The target was an HPt (histidine phosphotransfer) domain-containing protein from Pseudomonadota, possibly a single domain of it. Its binding site lay on helices and mixed hydrophobic side chains with polar and charged ones, many of them acidic.

Target sequence: MDESVIDRAVYAELRDTTGAEFVAELVDTFIEEGPGMLAELRAARVESNAERFRRAAHSLKSNGRTFGAVKLTALAREFELKGLDADPVRDVGGLAALEAEYARAVAELKALRNG

The binder was a nanobody (VHH), with the starting sequence: EVQLLESGGGEVQPGGSLRLSCAASGFPLHRKLVSWYRQAPGKQREWVSTISRRGNTLYAESVKGRFTISRDNAKNTLYLQMSSLRAEDTAVYYCAAGRFFIIIGGNIEPEAFRYWGQGTLVTVKP

Predicted structure:
Amino acid sequence: MDESVIDRAVYAELRDTTGAEFVAELVDTFIEEGPGMLAELRAARVESNAERFRRAAHSLKSNGRTFGAVKLTALAREFELKGLDADPVRDVGGLAALEAEYARAVAELKALRNG
Amino acid sequence: EVQLLESGGGEVQPGGSLRLSCAASGFPLHRKLVSWYRQAPGKQREWVSTISRRGNTLYAESVKGRFTISRDNAKNTLYLQMSSLRAEDTAVYYCAAGRFFIIIGGNIEPEAFRYWGQGTLVTVKP
Repeated sequence: MDESVIDRAVYAELRDTTGAEFVAELVDTFIEEGPGMLAELRAARVESNAERFRRAAHSLKSNGRTFGAVKLTALAREFELKGLDADPVRDVGGLAALEAEYARAVAELKALRNG
Repeated sequence: EVQLLESGGGEVQPGGSLRLSCAASGFPLHRKLVSWYRQAPGKQREWVSTISRRGNTLYAESVKGRFTISRDNAKNTLYLQMSSLRAEDTAVYYCAAGRFFIIIGGNIEPEAFRYWGQGTLVTVKP
């Protein structure tokens, strides 16, 4: 298993600066809102809405940074920077990779919240 | 239509108190993450305080112990009780609402918030 799914130093600093209860709520909020952020990316691509696409990618990138979700952040940043101009074949596969990385991040964050 | 409307700003002497209000319409405030920000002339917008959906609160170091954020769900209104005001608290104060937090270096980043009020001016006399 790749230990870089969640940067534990980033997560620990977040918990230390905001408190365990606040971090638990942040994790729960990300779990609740993440599917919507992914759906926004899909919908924006279908509609060819570049601004909506960039905003959804930005949201995922920024949430990834908050929790230290290194790979999720990197994938989301690529979509933010390239927008709808990202490789069409890569966009199809890349969105699936982004969704898979979101799921991995959620699994790790649940473990960290509960630990 | 989503709308945030701040009120309660004004002039105050150093050491004085003010209570700011932010009335929300078009959405239930308790279903969002809500924050106060401020911007002094010529300066970047600065995070002040946040209240989460569950009522967890955070404060910037510069206001901790002097400002209190609260929310009245029945009135759909966010408050900022400010006390022990100083000249450096002079700014336009904004409320903001969003779906999630973005936290960098202990601060809630303004790009987390999709909805912003127009602002209310607080002037603390020299």

Residues are numbered sequentially along each chain, not by an antibody scheme. All structures and outcomes described here are computational predictions, and none was tested in the laboratory.

At the start, the binder's CDR2 lay against target Phe22 and the acidic Glu25, Asp28 and Glu32. CDR3 laid a hydrophobic stretch, Phe100 to Ile104, across target residues including Leu14, Leu26, Met37 and Thr66.

The first variant combined Leu58Arg in CDR2 with Phe100Arg in CDR3 and ranked far worse than the starting design. Leu58 had rested against target Thr18 and Phe22, and Phe100 against target Met37 and Asn63, but the variant could not be placed reliably on the target. Charge was probably unwelcome at one or both of these largely nonpolar contacts, although the two effects could not be separated.

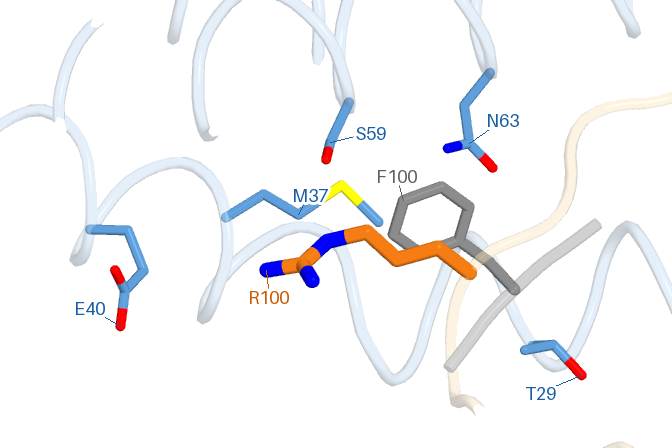
Phe100Arg near target Met37, Glu40 and Asn63, with the old side chain in gray, the new one in orange and target residues in blue. Only one of the repeated predictions is pictured each time, with dashes for its possible hydrogen bonds; the text follows the consensus of the predictions, so the two can differ.

Leu58Tyr, made alone, also underperformed the starting design in silico by a wide margin. The tyrosine still touched target Phe22 but met Glu21 in place of Thr18, and the binder shifted. New contacts formed elsewhere, yet binder Arg53 and Arg54 lost their backbone hydrogen bonds to target Glu25. The larger ring seemed to fit only by displacing CDR2.

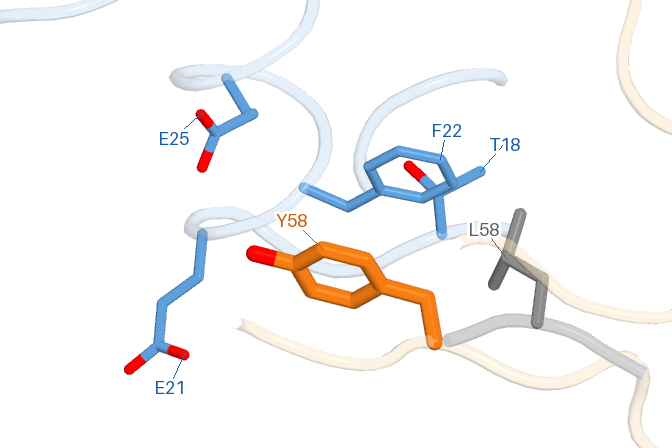
Leu58Tyr beside target Thr18, Glu21, Phe22 and Glu25.

Pairing Asn56Arg in CDR2 with Ile102Val in CDR3 left the ranking about the same. Asn56 had touched target Phe22 and hydrogen-bonded to Glu25; arginine kept the former contact and formed salt bridges with target Glu21 and Glu25. Valine, like isoleucine, lay against target Ser62. The added charge pairs brought no evident benefit, perhaps because they had to compete with water, and neither substitution was kept.

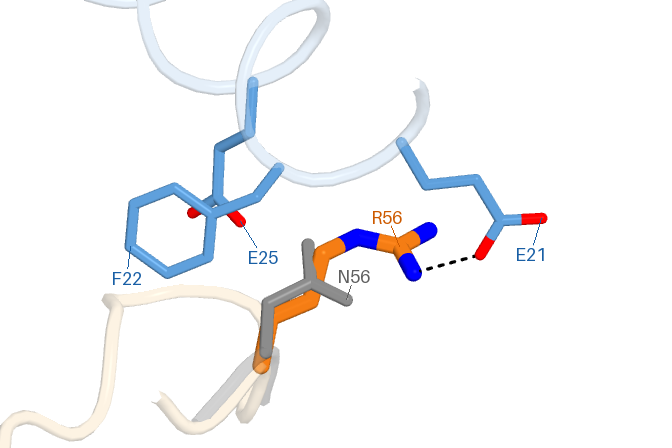
Asn56Arg with target Glu21, Phe22 and Glu25.

Asn56Asp gave a poorer predicted binder than the starting design. Aspartate is close to asparagine in shape and still reached target Phe22, but it placed a negative charge beside target Glu25, where there had been a hydrogen bond. Repulsion was the likely cause, although binder Ile103 also lost its packing against target Thr66.

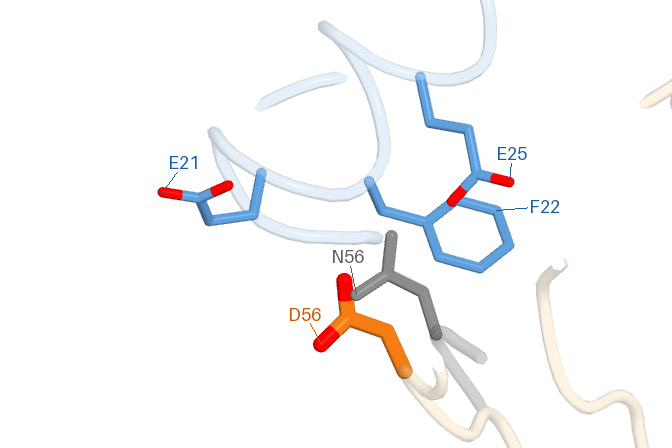
Asn56Asp with target Glu21, Phe22 and Glu25.

The CDR3 substitutions Arg99Gly and Ile103Val together ranked worse than the starting design. Glycine gave up the salt bridge to target Glu33. The shorter valine retained target Leu14 and Thr66, including the backbone hydrogen bond to the latter, but no longer reached Leu26, and binder Ile104 came away from target Arg65. Either substitution could have been responsible, and glycine may also have loosened the loop.

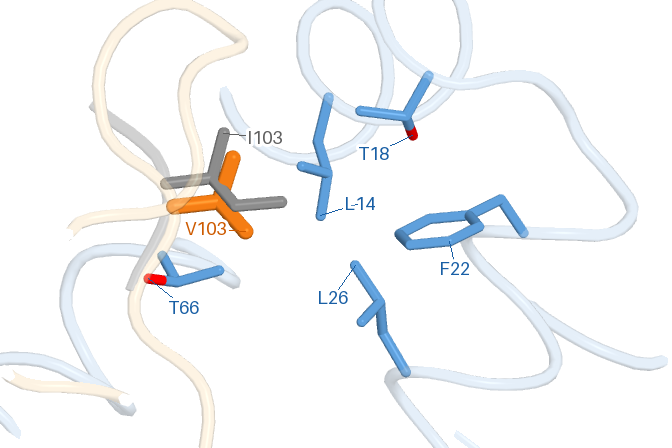
Ile103Val among target Leu14, Leu26 and Thr66.

With Asn56Tyr, the variant ranked level with the starting design and was not retained. The ring lay against target Glu21 and Phe22, and the hydrogen bond to Glu25 disappeared. That bond was apparently dispensable, at least when extra packing replaced it.

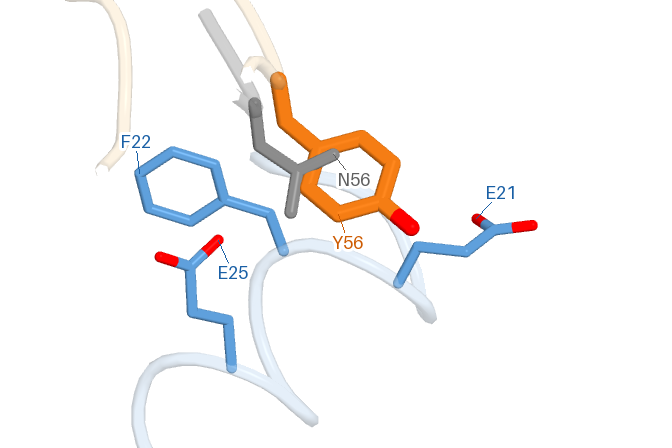
Asn56Tyr beside target Glu21, Phe22 and Glu25.

Phe100Val likewise made little difference, leaving the starting sequence as the best design so far. Valine preserved the contacts with target Met37 and Asn63 and added one with Glu33, suggesting that this part of the site did not require an aromatic ring.

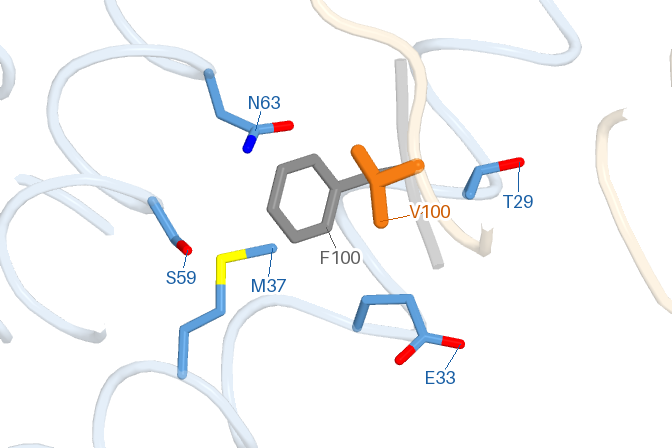
Phe100Val near target Glu33, Met37 and Asn63.

A variant carrying Phe100Met and Phe101Leu in CDR3 outperformed the starting design in silico. Methionine kept target Met37 and Asn63 and also reached Thr29, Phe30 and Glu33, while leucine took over the ring's contacts with target Phe22 and Leu26. Elsewhere, binder Ser52 gained contact with target Phe22, and binder Ile103 lost contact with target Leu26. Aliphatic side chains may have followed the helical surface better than adjacent rigid rings, but neither substitution could be credited alone. Both were carried forward.

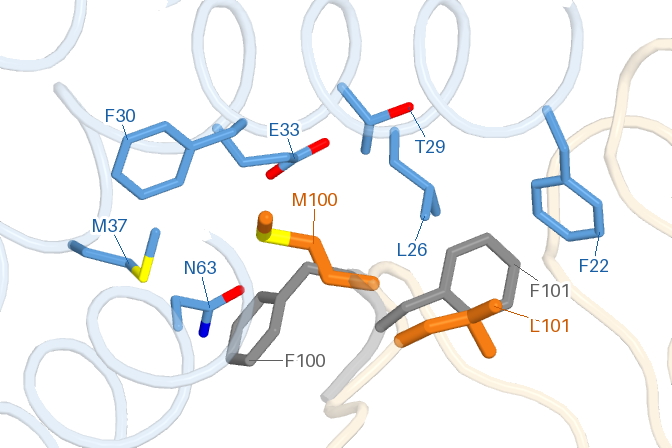
Phe100Met and Phe101Leu with target Phe22, Leu26, Thr29, Phe30, Glu33, Met37 and Asn63.

On this background, Ser52Lys in CDR2 produced a far poorer predicted binder. The serine had sat against target Phe22 while hydrogen-bonding to Glu25, and with lysine no dependable binding arrangement emerged. Although its charge complemented the acidic surroundings, the long side chain probably had no room there.

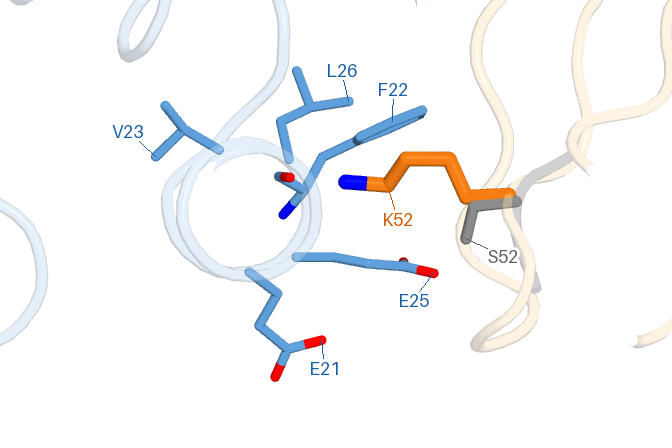
Ser52Lys, with the variant laid onto the earlier design's pose, near target Phe22, Glu25 and Leu26.

Leu33Tyr in CDR1 ranked better than the best design so far. Leucine had only grazed target Phe22, whereas tyrosine lay against Phe22, Glu25, Leu26 and Thr29 and hydrogen-bonded to Thr29. Binder Ile102 also gained contact with target Asn63. The ring appeared to fill unused space along the helix while offering a polar partner to the threonine. Tyr33 was carried forward with Met100 and Leu101.

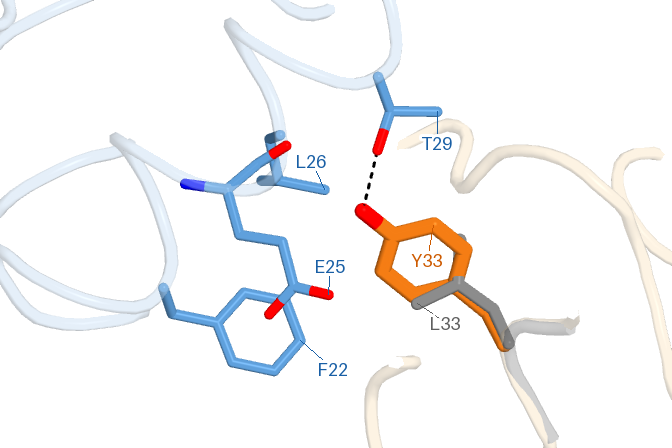
Leu33Tyr with target Phe22, Glu25, Leu26 and Thr29.

Thr57Trp in CDR2 ranked about equally with the new best design and was not kept. Both threonine and tryptophan made only glancing contact with target Phe22, so the extra bulk seemed to add nothing to the interface.

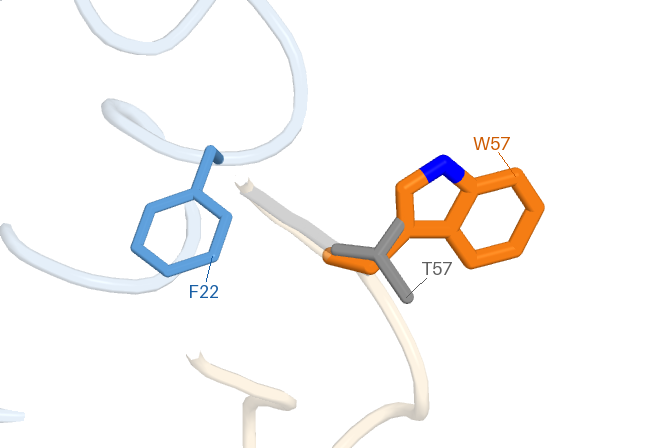
Thr57Trp near target Phe22.

Combining Leu29Val in CDR1 with Asn56Tyr neither improved nor worsened the ranking appreciably. Binder position 29 had no persistent contact with the target in either form. Tyr56 again exchanged the hydrogen bond to target Glu25 for contact with Glu21, while binder Arg53 gained a salt bridge to target Glu25. The result agreed with the earlier tolerance of tyrosine here, and both substitutions were set aside.

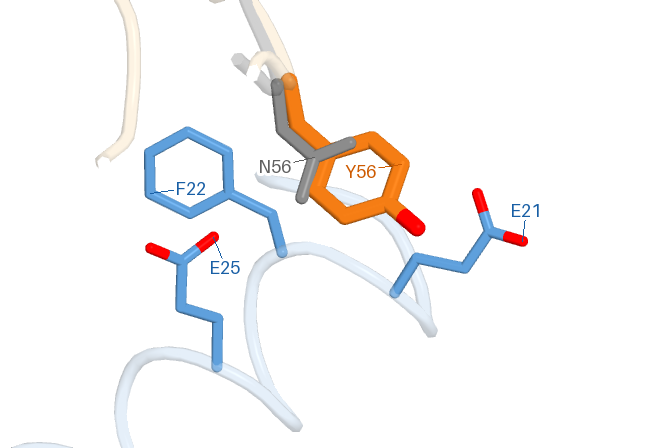
Asn56Tyr with target Glu21, Phe22 and Glu25.

Met100Ser with Gly105Glu, both in CDR3, gave a predicted binder comparable to the best design so far. Serine lost methionine's broad packing and merely brushed target Thr29 and Asn63. Gly105 had skimmed target Glu13, and glutamate found no lasting partner. The contacts did not explain why losing so much packing cost so little. Neither substitution was retained.

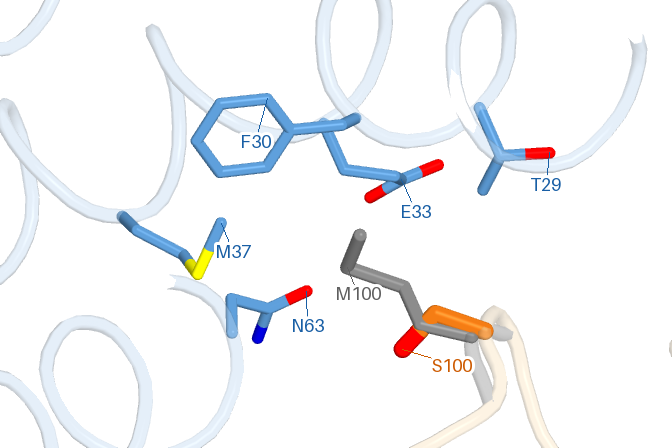
Met100Ser among target Thr29, Phe30, Glu33, Met37 and Asn63.

The ranking was also essentially unchanged by Thr50Ser in CDR2, which was not kept. Threonine had been only marginally in touch with target Phe22, and serine made no consistent contact, so there was presumably little to lose with the methyl group.

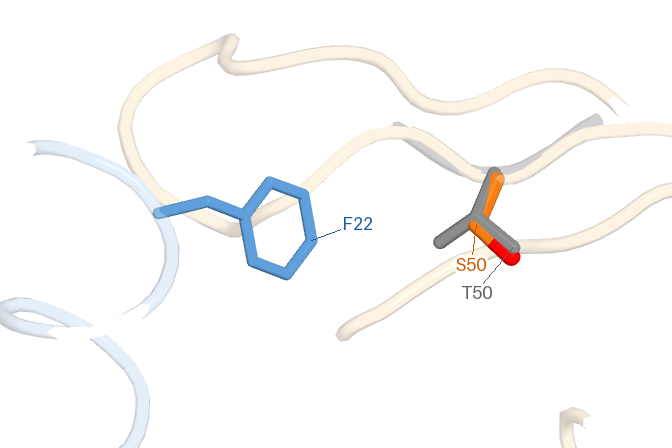
Thr50Ser near target Phe22.

Met100Leu performed on a par with the best design so far in silico and did not replace it. Leucine held on to target Thr29, Glu33 and Met37 but not Phe30 or Asn63, a further sign that the extent of packing at this position mattered little.

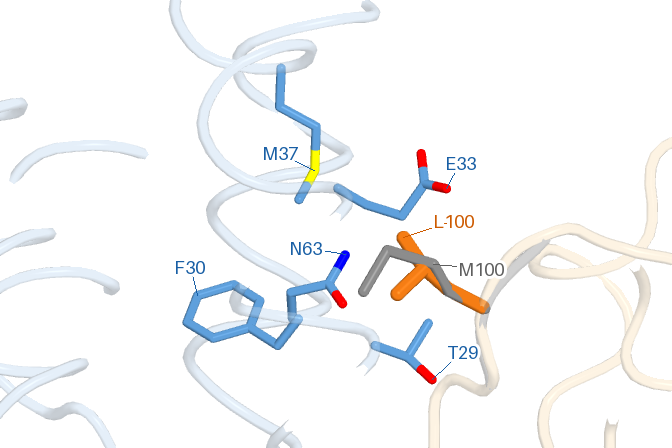
Met100Leu among target Thr29, Phe30, Glu33, Met37 and Asn63.

The best design overall carried Leu33Tyr, Phe100Met and Phe101Leu. It ranked far better than the starting design, and its interface was predicted with confidence.

Final sequence: EVQLLESGGGEVQPGGSLRLSCAASGFPLHRKYVSWYRQAPGKQREWVSTISRRGNTLYAESVKGRFTISRDNAKNTLYLQMSSLRAEDTAVYYCAAGRMLIIIGGNIEPEAFRYWGQGTLVTVKP

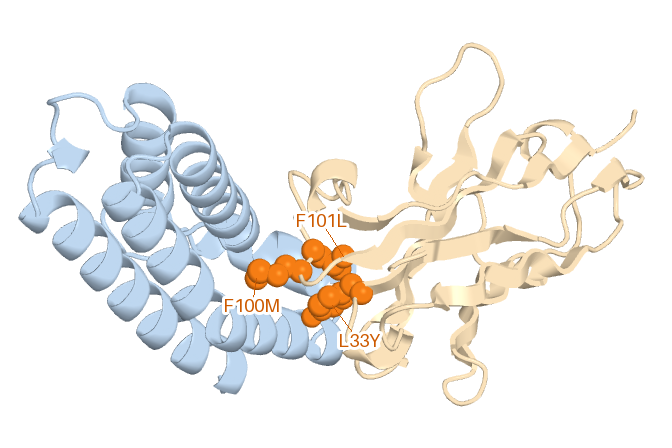
The whole final complex, with the target in pale blue, the binder in pale orange and the side chains of Leu33Tyr, Phe100Met and Phe101Leu as orange spheres.

Taken together, the predictions favored a binder that covered target Phe22 and Leu26 with well-fitted side chains and supplied polar partners to the residues around them. This meant tyrosine at binder position 33, reaching target Thr29; a small hydrogen-bonding residue at 52, facing target Glu25; and leucine at 58. They favored keeping binder Arg53 and Arg54 in place, with backbone hydrogen bonds to target Glu25 and salt bridges to Glu32 and Asp28. In CDR3, Met100 with Leu101 was preferred to two phenylalanines, and Arg99 and Ile103 were best retained, although both conclusions rested on paired substitutions.

Binder position 100 tolerated uncharged side chains of varied size, position 56 accepted asparagine, tyrosine or arginine, and the changes at 29, 50, 57, 102 and 105 had little apparent effect. The predictions disfavored lysine at 52, tyrosine at 58, arginines at 58 and 100 together, and a negative charge at 56 beside target Glu25. Despite the acidity of the site, no variant with added positive charge ranked better, which suggested that fit came before charge.